# A minibinder against an archaeal DUF5678 protein

The target was a DUF5678 domain-containing protein from a Thermoprotei archaeon, possibly just one domain of it.

Target sequence: MHGEVERKTFMLSYTFLPVKKNIVVKGVDEEIYRKVKAKASLLGIRVSDAVNMALKAWVEDFFDEQEENRRVARAFIEKNKHLKGKYLVVAKGKVMGVYDTLDEAIIVLRKLWNEGVRKAILTEIGEEKEVLEWGGGSFELISD

Starting binder: QREPVFVPVEFYEGEDGPRVNIYYWRGDEPFVVPMSIDEMRELLRRDDVDPDFRFALEVARKLQ

Modelled complex:
């Protein structure tokens, strides 16, 4: 599908790049927004500046916390290669557990989600992925 | 590029129906891919989806 390939390629190159667009956000909590306006006034900044600061903080916190989770997962996998084939869940900068099946790991991830934890890693413990070499058929070399 | 990295997903109600944000980390690069639930299901039916992305899609489907 031509459109799907373009969208996936566009989205992959889009990470961490500014997305410039006019948007309308519905369903904003009135009490929270009132506090945002009040804080902006106290600090002598525009409401738009306060909103952008909040959006940036939310995005950066997610990726920064996930980078820590990734480092913890990587270190755990490196020291526990005998657990190959099992599923690892990392959140809050620490290992939540290792599970025999994907379904067990999903249950844990859903529980974390319901508790308000939005930043986690779920991965199958395995070997490092090979770097794909571009030579007209390199994708066939990734099948382990 | 050397490690499978998977992140949780975020479901929300969009203007034109339910949507999902798939967050994943491939090597050193984080990705956010927003799509509709219908788009997610269509991608899961394909057999030419990147394996790391397919895994993220499968987790999203199971969380739905």
């Amino acid at each position: 599908m031509h459109g799907e390939v373009e969208r996936k390629t566009f989205m992959l190159s889009y990470t961490f790049l500014p997305v410039k667009k006019n948007i309308v956000v519905k369903g904003v909590d009135e009490e929270i927004y009132r506090k945002v306006k009040a804080k902006a006034s106290l600090l002598g900044i525009r409401v738009s500046d306060a909103v952008n600061m909040a959006l940036k903080a939310w995005v950066e916190d997610f990726f920064d916390e996930q980078e820590e989770n990734r480092r913890v997962a990587r270190a755990f996998i490196e020291k526990n290669k005998h657990l190959k084939g099992k599923y690892l869940v990392v959140a809050k900068g620490k290992v939540m557990g290792v599970y025999d099946t994907l379904d067990e790991a999903i249950i844990v991830l859903r529980k974390l989600w319901n508790e308000g934890v939005r930043k986690a890693i779920l991965t199958e413990i395995g070997e490092e992925k090979e770097v794909l070499e571009w030579g007209g058929g390199s994708f066939e070399l990734i099948s382990d | 590029q050397r490690e499978p990295v998977f992140v949780p997903v975020e479901f929300y109600e969009g203007e034109d129906g339910p949507r999902v944000n798939i967050y994943y980390w491939r090597g050193d690069e984080p990705f956010v891919v927003p799509m509709s639930i219908d788009e997610m299901r269509e991608l899961l039916r394909r057999d030419d989806v990147d394996p790391d992305f397919r895994f993220a899609l499968e987790v999203a489907r199971k969380l739905q």

All structures and binding outcomes here are predictions from modeling, not measurements.

## The first strand and second helix

The first mutant combined Phe6 to Tyr, Pro8 to Ser and Leu63 to Met, and predicted binding was greatly improved. The starting binder had no reliable pose, but this one docked. On its first strand, Tyr6 lay against target Arg70, Ala73, Ile121 and Thr123, while Ser8 hydrogen-bonded to target Gln66 and the Ala120 backbone. On its second helix, Met63 touched target Ile106 and Leu109, with a backbone hydrogen bond to Arg110. No mutation could be credited alone, and all three entered the working design.

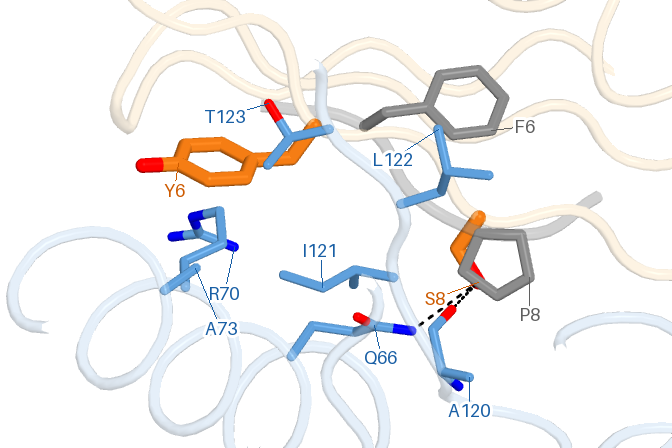
Phe6 to Tyr and Pro8 to Ser near target Gln66, Arg70, Ala120 and Thr123, with old side chains gray, new ones orange and target residues blue. Dashes in these pictures mark polar contacts in a single prediction; some don't hold up in repeat predictions, and the text doesn't count them.

Changing Tyr6 to Arg sharply reduced predicted binding. No convincing pose remained, perhaps because a flexible, positive side chain had replaced the ring beside target Arg70.

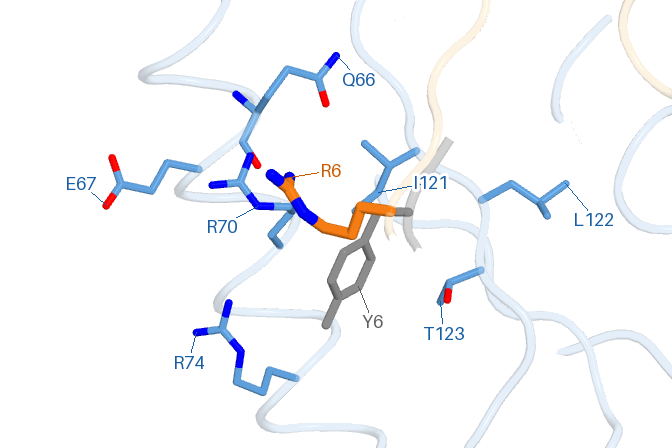
Tyr6 to Arg, overlaid on the earlier pose, near target Arg70, Arg74 and Thr123.

Predicted binding was also much reduced by Tyr6 to Phe, Phe11 to Arg and Phe55 to Leu together. The binder no longer docked reliably. It had given up the Tyr6 hydroxyl, the Phe11 ring against target Trp113, and the Phe55 ring against target Tyr87, Leu102 and Leu122. Any of these losses could have mattered.

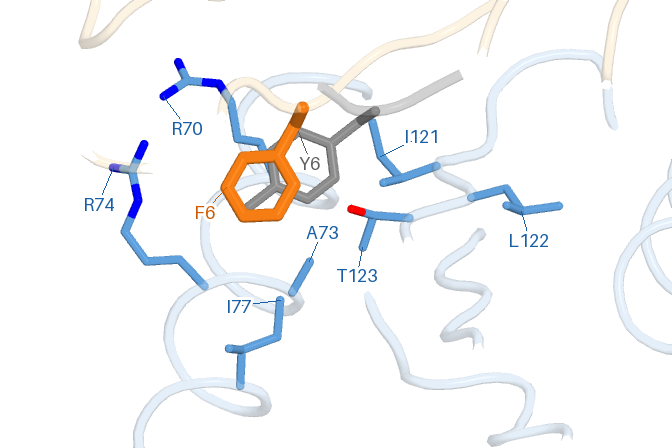
Tyr6 to Phe beside target Arg70, Ala73 and Thr123.

Phe55 to Ile, on its own, greatly reduced predicted binding. The pose became uncertain, which suggested that greasiness was not enough: a shorter, branched side chain probably could not span target Tyr87, Leu102 and Leu122 as the ring had.

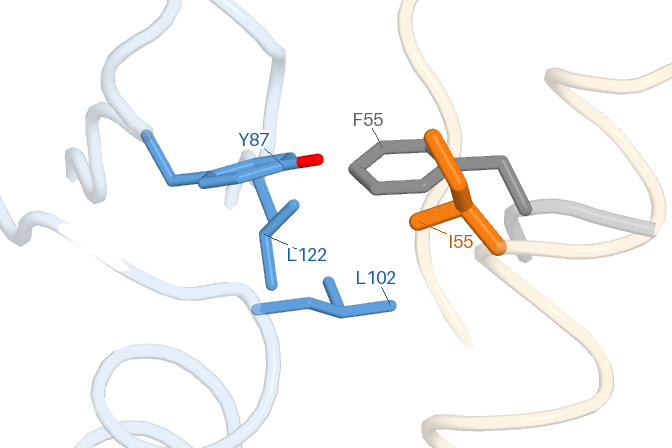
Phe55 to Ile among target Tyr87, Leu102 and Leu122.

With Tyr6 to His, Val59 to Ala and Lys62 to Tyr, predicted binding was far reduced. No dependable pose emerged. Histidine offered target Arg70 a smaller ring, alanine had less reach toward target Ile106, and tyrosine lacked the charge that had paired Lys62 with target Asp103. Their effects could not be separated.

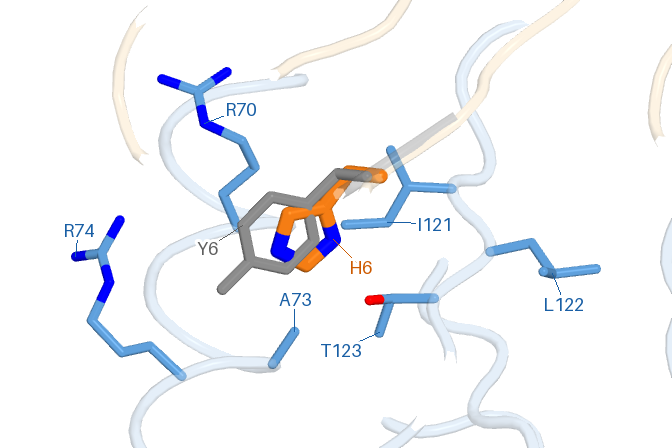
Tyr6 to His, overlaid on the earlier pose, near target Arg70, Ala73 and Thr123.

## The helix face around target Ile106

Replacing Lys62 with Val reduced predicted binding by a wide margin. Lysine had laid its hydrocarbon stem along target Leu102 and Ile106 and formed a salt bridge with Asp103. Valine kept the Ile106 contact and a backbone hydrogen bond to target Arg110, but lost Leu102 and Asp103. The pose shifted, bringing binder Met63 against Arg110. Both length and charge seemed useful at position 62.

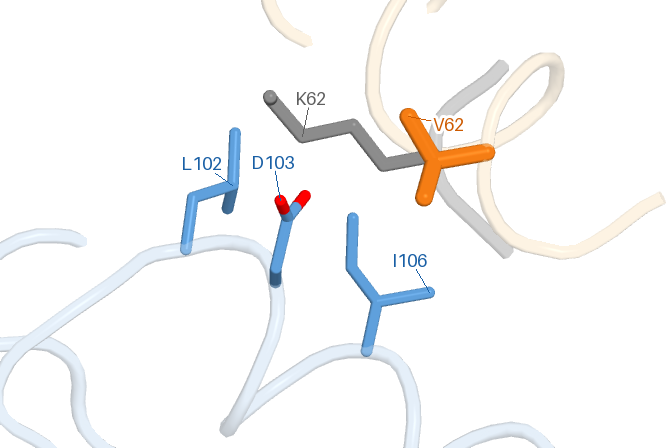
Lys62 to Val beside target Leu102, Asp103 and Ile106.

The mutant carrying Tyr23 to Phe, Trp25 to Tyr and Lys62 to Arg showed reduced predicted binding. Arginine preserved the lysine's contacts, salt bridge included, and Phe23 still touched target Phe62. On the second strand, Tyr25 stayed against target Gln66 and Arg70 and gained a hydrogen bond to Gln66, but lost the tryptophan's contact with target Phe63. The smaller ring was a plausible cause, though untested alone.

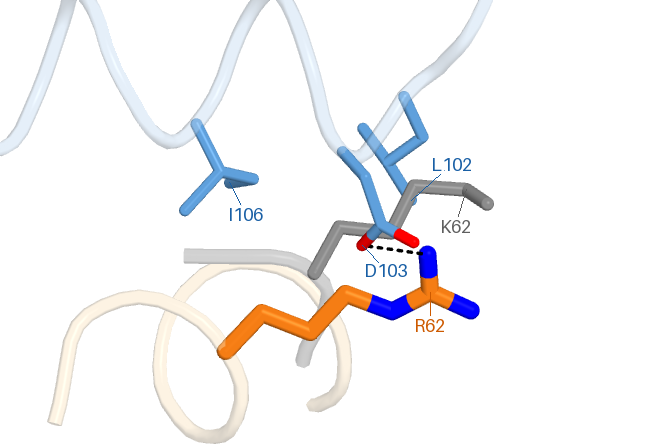
Lys62 to Arg beside target Leu102, Asp103 and Ile106.

A large reduction in predicted binding followed Val59 to Pro. Valine had rested on target Ile106, whereas the mutant found no clear pose. Proline lacks the amide hydrogen that a helix uses for internal bonding, so it may have distorted this binding face.

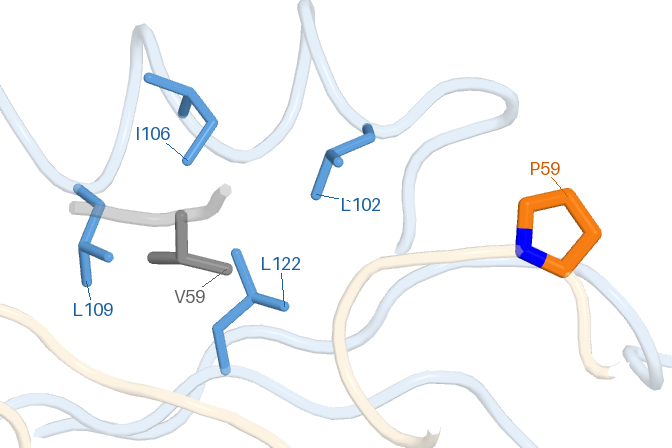
Val59 to Pro, overlaid on the earlier pose, near target Leu102, Ile106 and Leu109.

## The amino-terminal loop and nearby strand

Pro4 to Asn improved predicted binding. Proline had only grazed target Thr123, while asparagine hydrogen-bonded to the backbone of target Gly126. A small polar amide apparently suited this stretch of target loop, and Asn4 joined the working design.

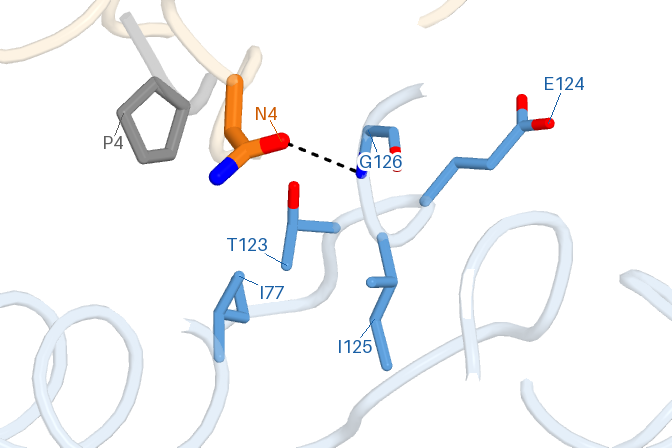
Pro4 to Asn near target Thr123, Ile125 and Gly126.

When Tyr6 was changed to Ile, predicted binding was severely reduced. Isoleucine still met target Arg70 and Thr123, but touched Ile121 in place of Ala73, and the pose moved. Binder Gly27 switched its backbone hydrogen bond from target Arg70 to Arg74, and binder Asn4 settled against target Gly126. The tyrosine's broad ring may have held the strand in a better position.

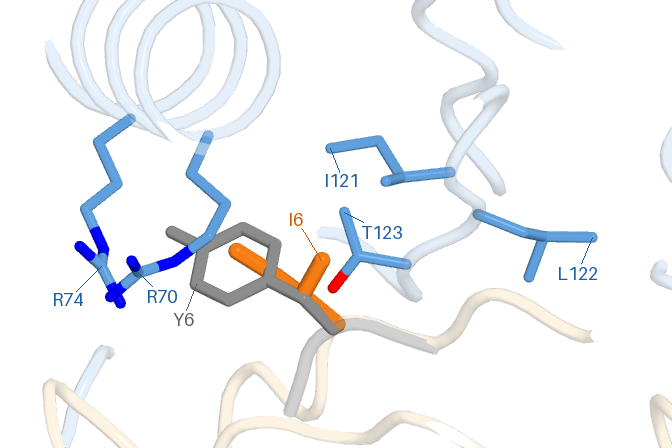
Tyr6 to Ile, with the old binder overlaid on the new pose, near target Arg70, Ile121 and Thr123.

## The edges of the interface

Together, Gln1 to Met, Tyr23 to Gln and Met63 to Phe reduced predicted binding. Position 1 traded a glancing contact with target Lys129 for one with Val131, and Gln23 remained against target Phe62. Binder Phe63 kept target Leu109 but left Ile106, leaning on Arg110 and Trp113. In the shifted pose, binder Phe11 lost its own contact with Trp113. The new ring may have displaced it, although the other mutations could have contributed.

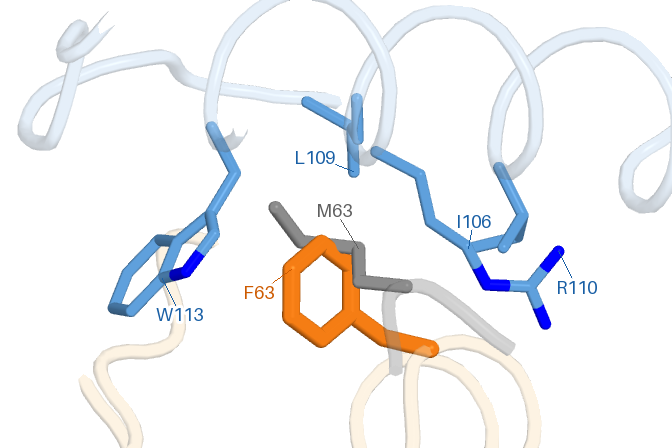
Met63 to Phe among target Ile106, Leu109, Arg110 and Trp113.

Predicted binding was essentially unchanged by Glu15 to Arg. The loop glutamate had just brushed target Lys26, and arginine made no lasting contact, so charge seemed to matter little here. The working design kept Glu15.

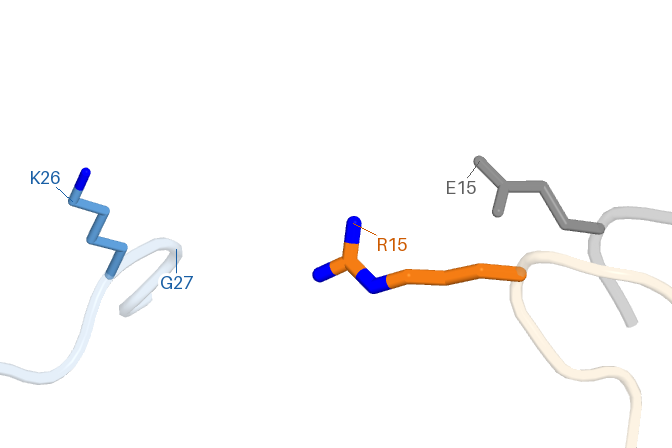
Glu15 to Arg near target Lys26 and Gly27.

Combining Asn4 to Arg, Phe11 to Tyr and Met63 to Lys left predicted binding greatly reduced. The binder could not be placed with confidence. The mutations replaced the amide bonded to target Gly126, added a hydroxyl near target Trp113, and brought a charge toward the nonpolar target Ile106 and Leu109. Each was a possible liability.

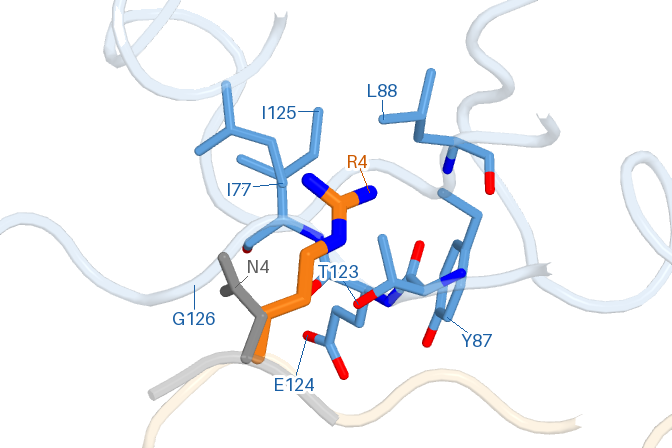
Asn4 to Arg, overlaid on the earlier pose, near target Ile77, Thr123 and Gly126.

## The loops and central contacts

Arg2 to Gln, Gly27 to Pro and Phe55 to Tyr jointly caused a steep reduction in predicted binding. No reliable pose survived. Arg2 had scarcely reached target Glu127 and Lys129, making the other mutations likelier causes. Proline would constrain the loop where the Gly27 backbone had bonded to target Arg70, and tyrosine would add a hydroxyl among target Tyr87, Leu102 and Leu122.

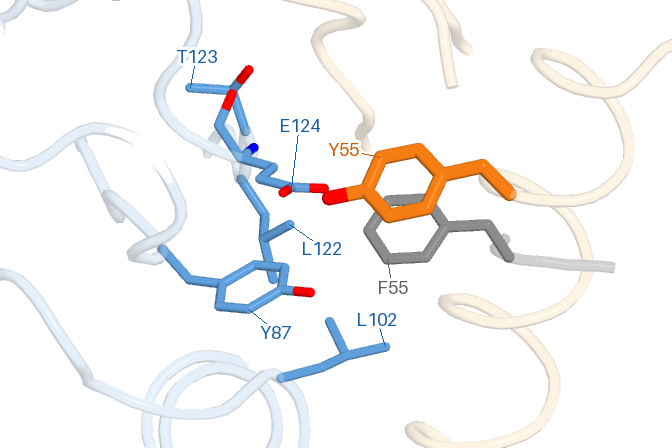
Phe55 to Tyr among target Tyr87, Leu102 and Leu122.

For Asn4 to Leu, predicted binding was reduced. The hydrogen bond to target Gly126 disappeared, leucine nestled against target Ile77, and the pose shifted. The nonpolar contact apparently did not make up for the polar one.

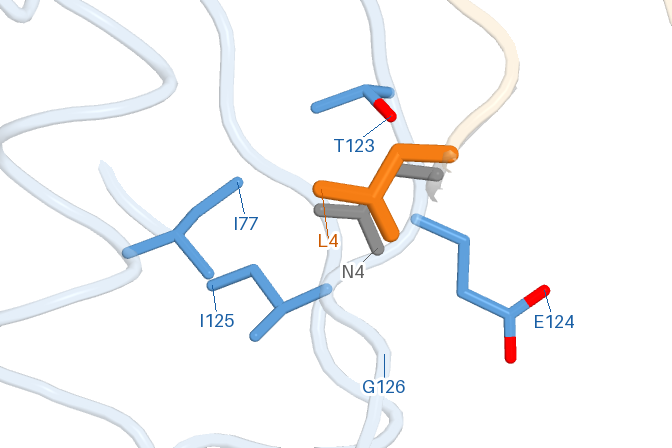
Asn4 to Leu near target Ile77, Thr123 and Gly126.

The combination of Val7 to Glu, Glu15 to Pro and Asp28 to Glu strongly reduced predicted binding. Docking again became uncertain. Val7 had paired backbone to backbone with target Leu122, and glutamate favors strands less than valine does. Asp28 had formed salt bridges with target Arg70 and Arg74, which a longer acid might fit differently. Position 15 had little target contact, but proline could have altered its loop. The cause remained unresolved.

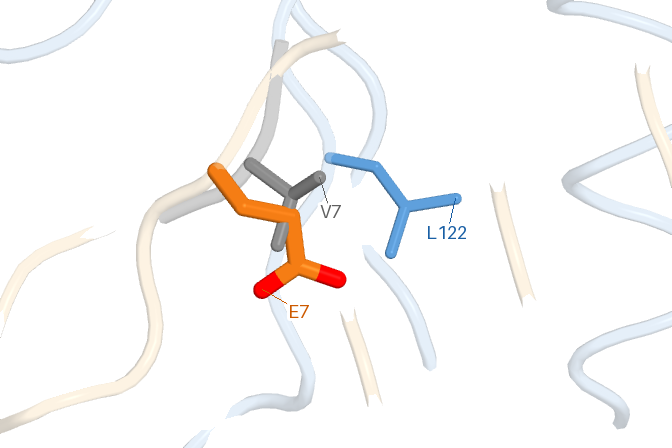
Val7 to Glu, overlaid on the earlier pose, beside target Leu122.

## The assembled interface

The best design overall carried Pro4 to Asn, Phe6 to Tyr, Pro8 to Ser and Leu63 to Met. Its interface was modeled with confidence, and predicted binding was greatly improved over the start.

Final binder: QRENVYVSVEFYEGEDGPRVNIYYWRGDEPFVVPMSIDEMRELLRRDDVDPDFRFALEVARKMQ

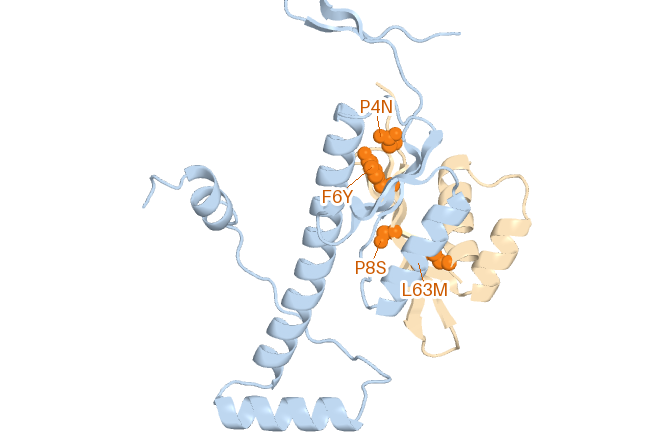
The whole final complex, with the target pale blue, the binder pale orange and side chains differing from the start as orange spheres.

The predictions favored a binder strand running alongside the target's own, with the Val5 and Val7 backbones bonded to target Thr123 and Leu122. That strand did best with tyrosine at position 6 against target Arg70, and asparagine at position 4 reaching target Gly126. On the helix, the predictions favored phenylalanine at 55, valine at 59 and a long, positive side chain at 62 that could cover target Leu102 and Ile106 while pairing with Asp103.

Other features were supported only by their contacts and by combined mutations: a small polar Ser8, a flexible nonpolar Met63, aromatic rings at 11, 23 and 25, and Gly27 and Asp28 facing the target's arginines. Position 15 tolerated a charge reversal.

The changes most clearly disfavored in the predictions were arginine or isoleucine at 6, short branched side chains at 55 or 62, proline at 59 within the helix and, less severely, leucine at 4.